Minibinder variants against a thioredoxin domain-containing protein

A tyrosine at the end of a helix, flanked by a glutamate and an arginine, was the landmark of this site on a thioredoxin domain-containing protein from Pseudomonadota. Every structure and outcome here was predicted by a model, not measured.

Target sequence: MNKIRHPRAPALTVERWFNTPQPITLESLRGKVVVMESFQMLCPGCVSHGLPQVSRVYATFPQDKVAVIGLHTVFEHHDVMTAQALKTFLSEYRIPFPVGVDMPSAESDIPQTMQAYAMRGTPTLTLIDQQGYLRQQYFGQVDDLALGAEIGALLSESLSVPSEEPVTSGCSDGQCAL

Starting binder, 67 residues: GYTFKSDEEAEEYLDKLLDQFAKAKTQRDKDRIHRTIYYITLQQFDQNEKLLFKQFRKTLDTFQKHN

Folding the sequences together gives this model.
Amino acid sequence: MNKIRHPRAPALTVERWFNTPQPITLESLRGKVVVMESFQMLCPGCVSHGLPQVSRVYATFPQDKVAVIGLHTVFEHHDVMTAQALKTFLSEYRIPFPVGVDMPSAESDIPQTMQAYAMRGTPTLTLIDQQGYLRQQYFGQVDDLALGAEIGALLSESLSVPSEEPVTSGCSDGQCAL
Amino acid sequence: GYTFKSDEEAEEYLDKLLDQFAKAKTQRDKDRIHRTIYYITLQQFDQNEKLLFKQFRKTLDTFQKHN
């Protein structure tokens, strides 16, 4: 029996969210396949390929099963890639999905989520499965058919969700009688 | 860094860069021009939302023609 272990996706550390009524956590996305696009407004591949690609994912897959989020991972030219400029950018480019500003680091040009994921640059497309495990991290361009096939495969994996039934006598976490 | 005498001068320079992008023969040149257009746009118009919005629209229109 092959045992493949995937790392738990690191937490999102986000300074500010756009296009969402509440801040997003990976815990709040449990049960969904997460497609995260890490980008910068100055990044040509992000603007010309990555953002349009995940916008197509957003339009293609049911939003109750696939969550698309963007992460503005500013690691260069911090003086020009501001949250205010990002707000205008998202509106003009008609980005429909939530976008977070990766939390700056006081000790590095590399922002905190980008560091935690060990991202190599932008664009970076990250796939997180329904249980919150990191499954893929692509730096650069990703083929649409390959991406769609991988999202579909992750969606087809079994998901066990604990029942929220009343606590029964003698039950403990994971040890209830069948 | 870039220095312009006015917003109008910067807009004229950005129009020339958009023409250069449209005519660029390699992806390397397109990427370099793309970064320059965005850098100038963000640096010059960061305090003027109308001009920032206008310039993003011009840039998007040019990029749509190259897809």
């Amino acid at each position: 029996m092959n045992k493949i272990r995937h790392p738990r996706a690191p937490a999102l550390t986000v300074e500010r969210w756009f296009n969402t009524p509440q801040p997003i956590t990976l815990e709040s996305l449990r049960g969904k396949v997460v497609v995260m696009e890490s980008f910068q407004m100055l990044c040509p591949g992000c603007v010309s390929h990555g953002l349009p690609q995940v916008s197509r994912v957003y339009a293609t897959f049911p939003q109750d099963k696939v969550a698309v989020i963007g992460l503005h991972t500013v690691f260069e030219h911090h003086d020009v890639m501001t949250a205010q400029a990002l707000k205008t950018f998202l509106s003009e480019y008609r980005i429909p999905f939530p976008v977070g500003v990766d939390m700056p680091s006081a000790e590095s040009d590399i922002p905190q989520t980008m560091q935690a994921y060990a991202m190599r640059g932008t664009p970076t497309l990250t796939l997180i499965d329904q249980q919150g495990y990191l499954r893929q991290q692509y730096f650069g361009q990703v083929d649409d058919l390959a991406l769609g096939a991988e999202i579909g495969a992750l969606l087809s994996e079994s998901l066990s969700v604990p029942s929220e039934e009343p606590v029964t006598s003698g039950c403990s976490d994971g040890q209830c009688a069948l | 860094g870039y220095t312009f005498k006015s917003d109008e001068e910067a807009e004229e320079y950005l129009d020339k860069l958009l023409d250069q992008f449209a005519k660029a023969k390699t992806q390397r040149d397109k990427d370099r021009i793309h970064r320059t257009i965005y850098y100038i746009t963000l640096q010059q118009f960061d305090q003027n939302e109308k001009l920032l919005f206008k310039q993003f629209r011009k840039t998007l229109d040019t990029f749509q023609k190259h897809n």

The binder's second helix lay across target Leu42, Pro44 and Val80, and its third followed the target helix bearing Glu92 and Tyr93. Each mutant was built from and compared with the baseline, the best design up to that point. All swaps were in the binder.

Mutant 1. With F53R, the binder was predicted to bind far more tightly. On helix 3, Phe53 had only rested against target Glu92. Arginine formed a salt bridge with that glutamate, hydrogen-bonded to target Ser91 and lay against Thr88, while binder Arg57 gained a hydrogen bond to the Glu92 backbone. A long, positive side chain probably suited this acidic, polar patch better than a ring. This became the baseline.

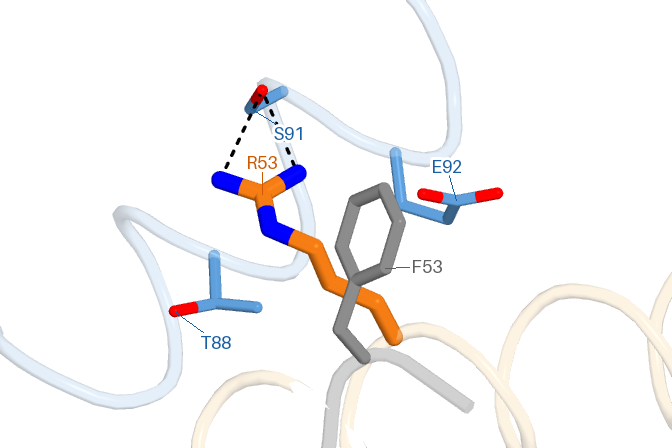
F53R beside target Thr88, Ser91 and Glu92, with the old side chain gray, the new one orange and target residues blue. These views use one predicted model apiece and draw its polar contacts as dashes; the description keeps to bonds found in a majority of the models.

Mutant 2. When R35L went into the binder, computed affinity fell. Arg35, on helix 2, had touched target Pro44 and formed a salt bridge with Glu76. Leucine lost both and only grazed target Leu42 and His77, apparently too little to replace the charge pair. Arg35 stayed.

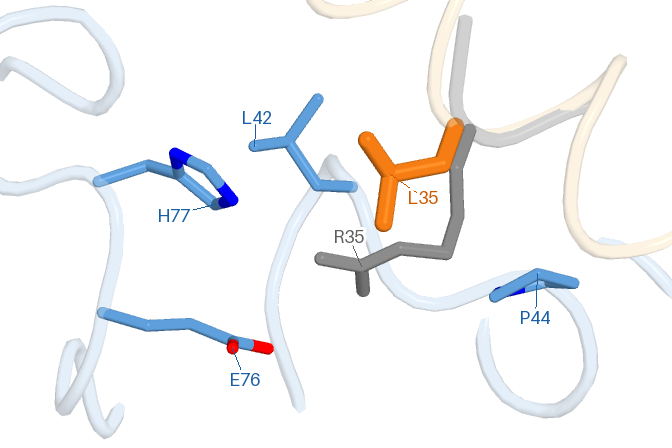
R35L with target Leu42, Pro44, Glu76 and His77.

Mutant 3. Following L52I+R53A+F56W, modelled binding was greatly reduced. Along helix 3, Ile52 kept target Thr88 but lost Ala85, and Ala53 gave up the salt bridge, the hydrogen bond and the Thr88 contact. Trp56 retained the packing of Phe56, but not its backbone hydrogen bond to target Tyr93. Losing the arginine plausibly contributed, though the three effects could not be separated. None was kept.

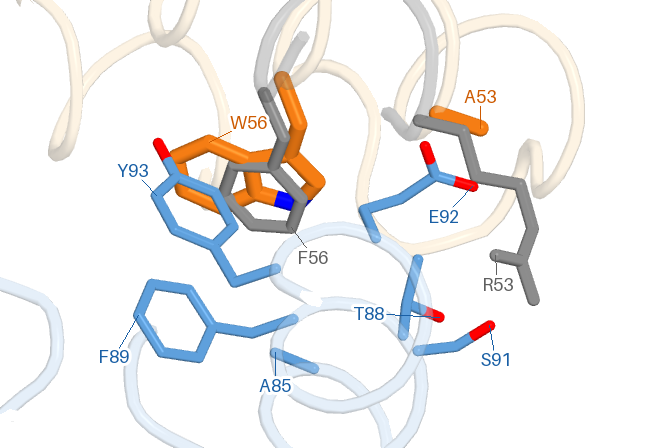
F56W and R53A near target Thr88, Phe89, Ser91, Glu92 and Tyr93.

Mutant 4. For L42F+F56E+L60I, the predicted outcome was a large loss of affinity. In the baseline, binder Leu42 on helix 2 met target Met41, Leu42 and Val80, while Phe56 and Leu60 both leaned on target Tyr93. The mutant could not be placed reliably, so its contacts were unknown. A negative charge beside target Phe89 and Glu92 was one possible cause, and crowding by Phe42 another. The baseline stood.

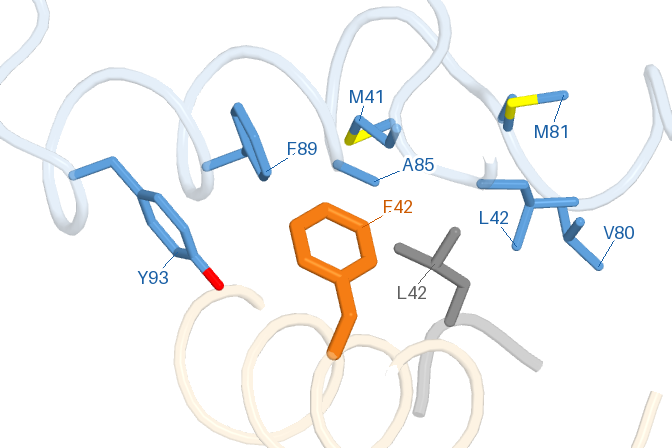
L42F, laid onto the earlier design's pose, among target Met41, Leu42, Val80 and Phe89.

Mutant 5. The Q43M swap was expected to leave the binder about as able to bind. Glutamine and methionine alike only brushed target Val80 from helix 2, so the extra hydrophobicity seemingly had little to cover. Gln43 was retained.

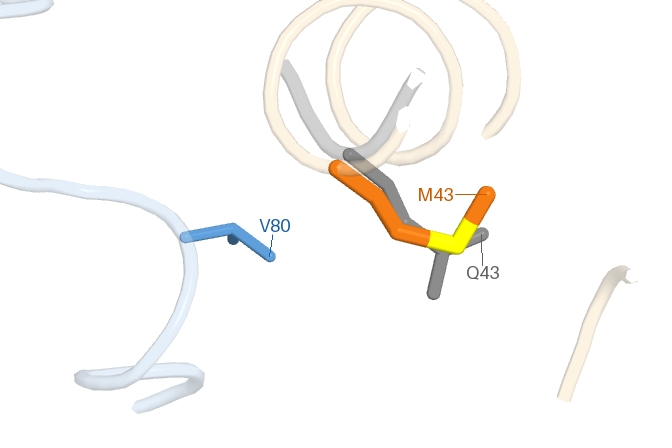
Q43M next to target Val80.

Mutant 6. With R53T, the binder was predicted to bind less tightly. Threonine still touched target Glu92 but, being short and neutral, lost the salt bridge and the contacts with Thr88 and Ser91. Binder Arg57 also lost its hydrogen bond to the Glu92 backbone. It no longer sat near the like charge of target Arg94, but any relief was evidently insufficient. Arg53 stayed.

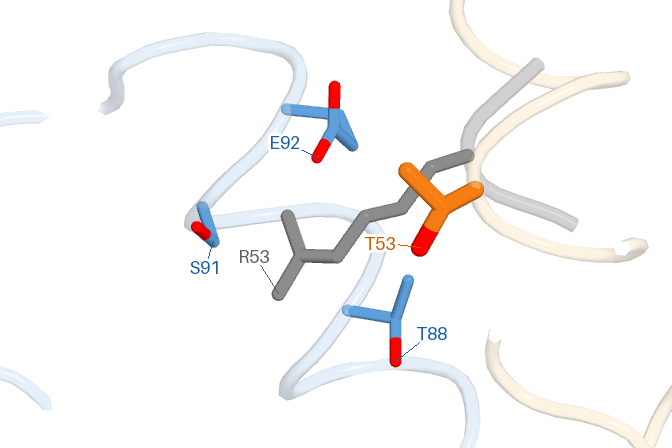
R53T with target Thr88, Ser91 and Glu92.

Mutant 7. When L42K+R53M+F56I was introduced, computed affinity fell sharply, and no dependable bound arrangement emerged. The swaps put a charge at a hydrophobic contact, removed one charge partner of target Glu92 and took away the ring beside target Phe89 and Tyr93. Any of these could have hurt, and the set was dropped.

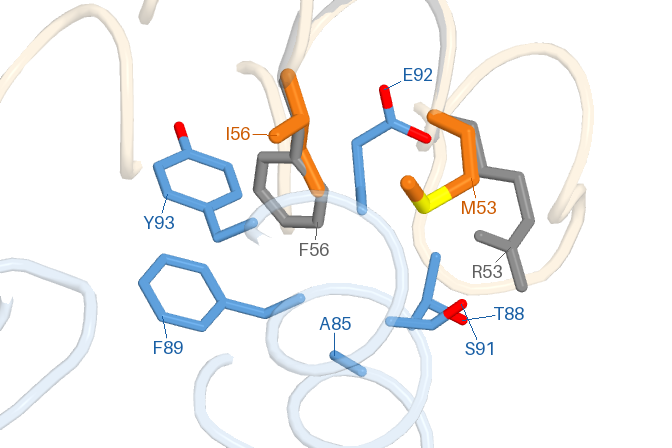
F56I and R53M, laid onto the earlier design's pose, near target Thr88, Phe89, Glu92 and Tyr93.

Mutant 8. Following Y38M, modelled binding was enhanced. Tyr38, on helix 2, had touched target Val47 and Tyr93 and hydrogen-bonded to the latter. Methionine settled against target Met41 and Phe89 instead, and binder Arg35 traded its Pro44 contact for a hydrogen bond to the backbone of target Leu42. A flexible nonpolar chain may have fitted this hydrophobic patch well enough to outweigh the lost tyrosine bond. This became the baseline.

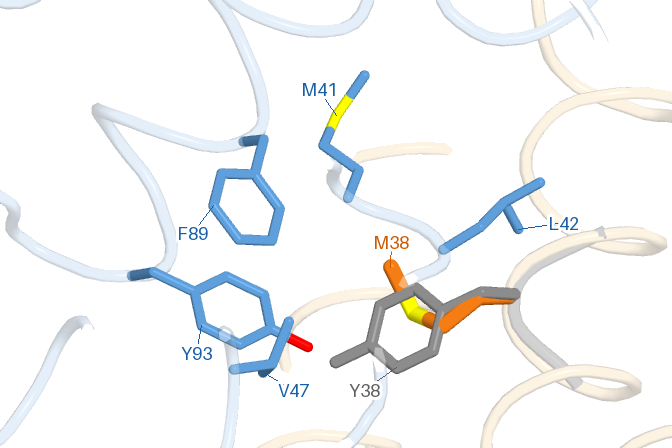
Y38M among target Met41, Leu42, Val47, Phe89 and Tyr93.

Mutant 9. For H34F, the prediction was essentially no change in affinity. Either ring lay against target Pro44 and Val47 from helix 2, suggesting that shape mattered more there than polarity. Elsewhere, binder Arg35 reversed its recent trade, Met38 reached target Leu42, and the Phe56 backbone bonded to target Tyr93, all without net benefit. His34 was retained.

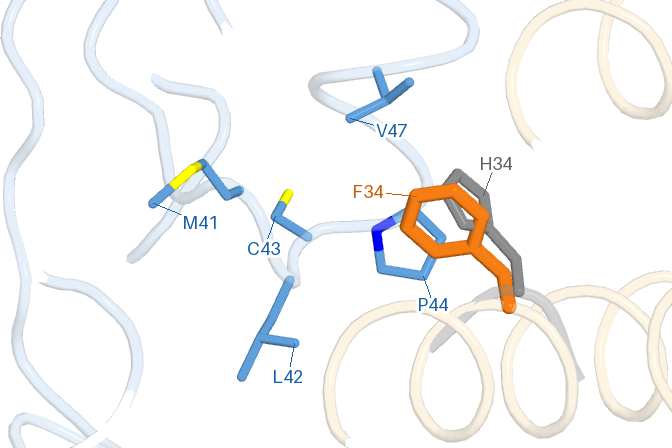
H34F near target Cys43, Pro44 and Val47.

Mutant 10. The E49Q+R53K+F56K mutant was expected to be far less able to bind. On helix 3, Glu49 had only skimmed target Thr88, whereas Arg53 had paired with target Glu92 and Phe56 had nestled among Thr88, Phe89, Glu92 and Tyr93. No trustworthy complex was obtained. Lysine in the phenylalanine's aromatic surroundings was a reasonable suspect, but was not tested alone. The baseline stood.

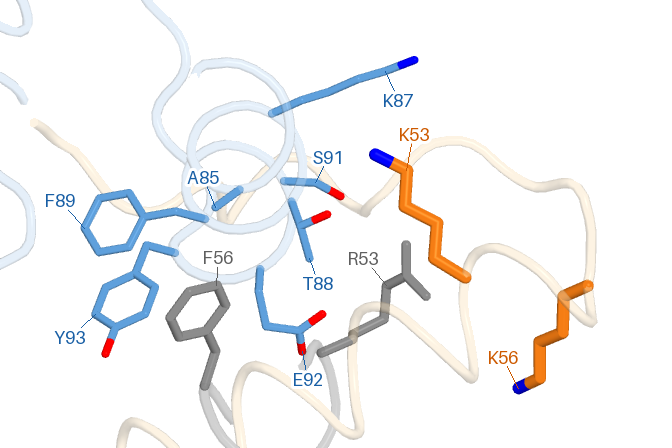
F56K and R53K, laid onto the earlier design's pose, beside target Thr88, Phe89, Glu92 and Tyr93.

Mutant 11. With R53Y, the binder was predicted to bind far less tightly. Tyrosine still lay against target Thr88 and Glu92 but could form no salt bridge. Together with phenylalanine and threonine at this position, it suggested that packing could not substitute for the charge pair. Arg53 stayed.

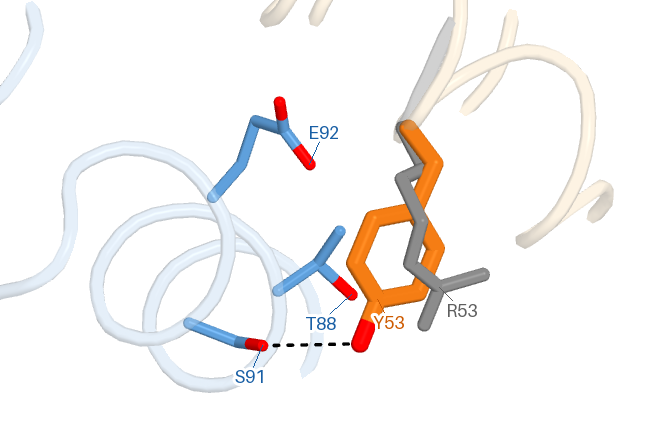
R53Y with target Thr88, Ser91 and Glu92.

Mutant 12. When L42K went in alone, computed affinity fell steeply. The binder's leucine had sat among target Met41, Leu42 and Val80, and the lysine mutant found no reliable placement. The likely cost was burying a charge among nonpolar side chains. This swap could have been enough to sink mutant 7, though that did not clear its companions. It was discarded.

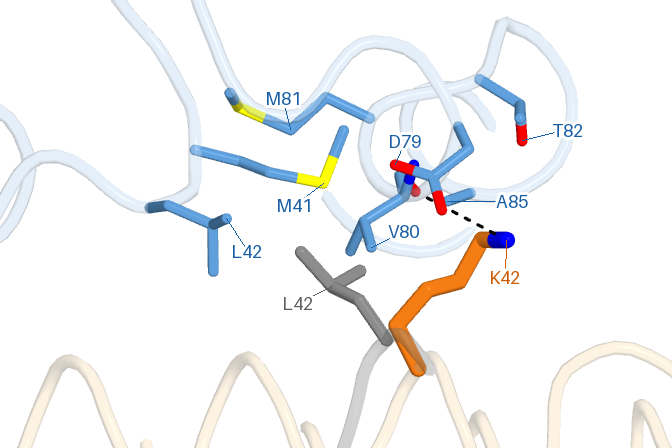
L42K among target Met41, Leu42, Val80 and Met81.

Mutant 13. Following Q43S, modelled binding was practically unaltered. The shorter serine made slighter contact with target Val80 than glutamine had, which implied that this contact contributed little. The baseline kept Gln43.

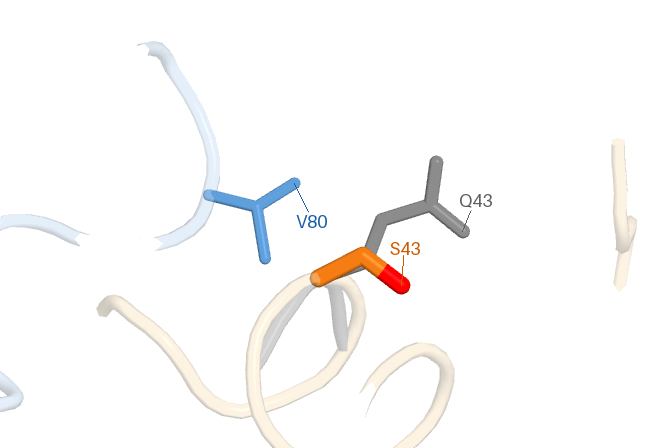
Q43S next to target Val80.

Mutant 14. For D46T+L60R+F63V, the predicted outcome was a gain of affinity. In the binder's loop, Asp46 had made no lasting contact. Thr46 touched target Gln84 and Ala85 and hydrogen-bonded through its backbone to Gln84, which also gained a bond from binder Gln47. On helix 3, Arg60 preserved leucine's contact with target Tyr93 and added a hydrogen bond to the Glu92 backbone, despite lying near target Arg94. Val63 just reached target Ser48, whereas Phe63 had lacked a steady partner. Binder Arg35 also regained target Pro44, and binder Arg57 was no longer close to Arg94. The added hydrogen bonds probably helped, but no single swap could be credited. All three entered the baseline.

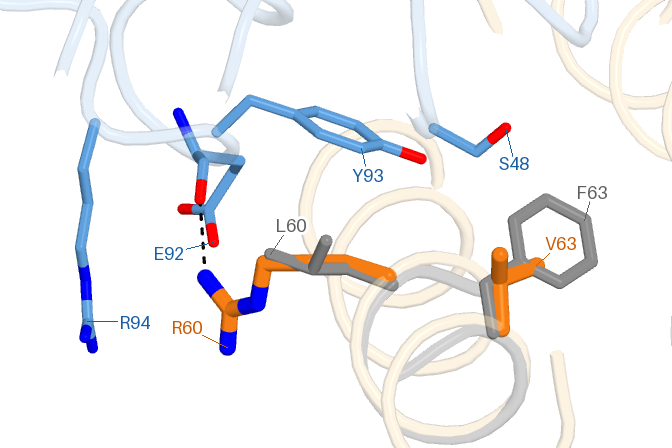
L60R and F63V with target Ser48, Glu92, Tyr93 and Arg94.

Mutant 15. The Q43W swap was expected to leave binding about the same. Tryptophan lay more fully against target Val80 than glutamine did, yet the added contact brought no clear advantage, consistent with a tolerant position at the rim. It was not carried forward.

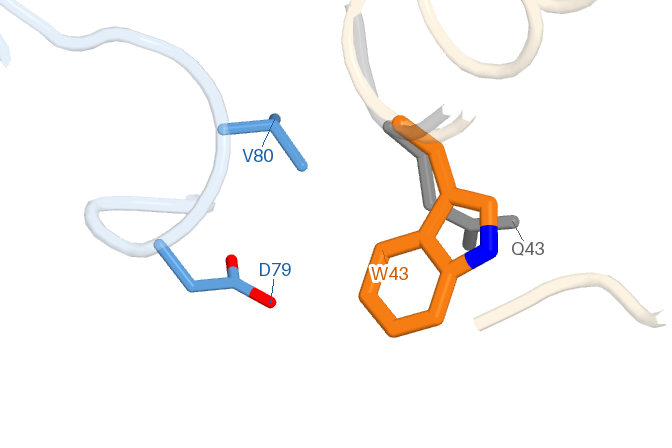
Q43W beside target Asp79 and Val80.

Mutant 16. With D31Y, the binder was predicted to bind about as tightly. Asp31, on helix 2, had touched target Pro44. Tyrosine extended that contact to Gly45, and binder Arg35 gained packing against target Leu42. The contacts did not explain why these additions failed to help. Asp31 was retained.

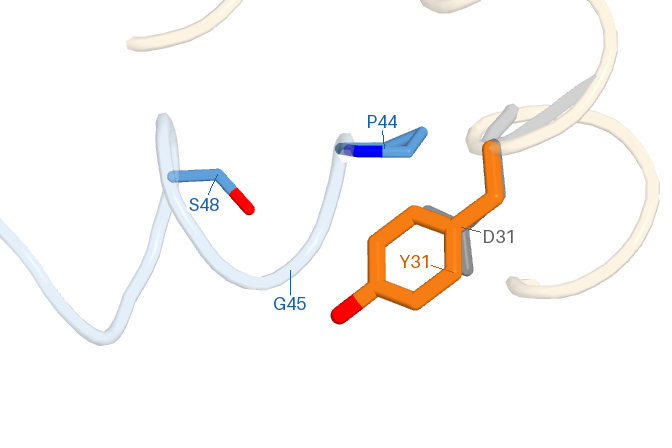
D31Y near target Pro44, Gly45 and Ser48.

The best design overall was mutant 14, carrying Y38M+D46T+F53R+L60R+F63V. Its interface was modelled with confidence, and its predicted binding was far better than that of the start.

Final sequence: GYTFKSDEEAEEYLDKLLDQFAKAKTQRDKDRIHRTIMYITLQQFTQNEKLLRKQFRKTRDTVQKHN

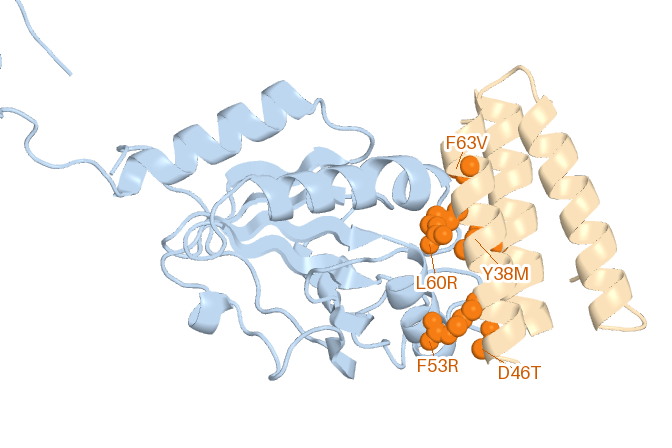
The whole final complex, with the target pale blue, the binder pale orange and side chains that differ from the start as orange spheres.

For this target, the predictions favored a hydrophobic center bordered by charge pairs. At the center, binder Leu42 met target Met41, Leu42 and Val80, and methionine was preferred to tyrosine at binder position 38, against target Met41 and Phe89. Phe56, beside target Phe89 and Tyr93, looked worth keeping, although it was only ever changed in combination. At the borders, the predictions favored arginine at binder position 53 for target Glu92 and at position 35 for target Glu76. Binder Thr46, Arg60 and Val63 were favored as a set, which added hydrogen bonds to target Gln84 and the Glu92 backbone. Binder positions 31, 34 and 43 tolerated the swaps tried but gained nothing from greater bulk. The predictions argued against lysine at binder position 42, and against trading Arg35 or Arg53 for a neutral side chain, especially an aromatic one at 53.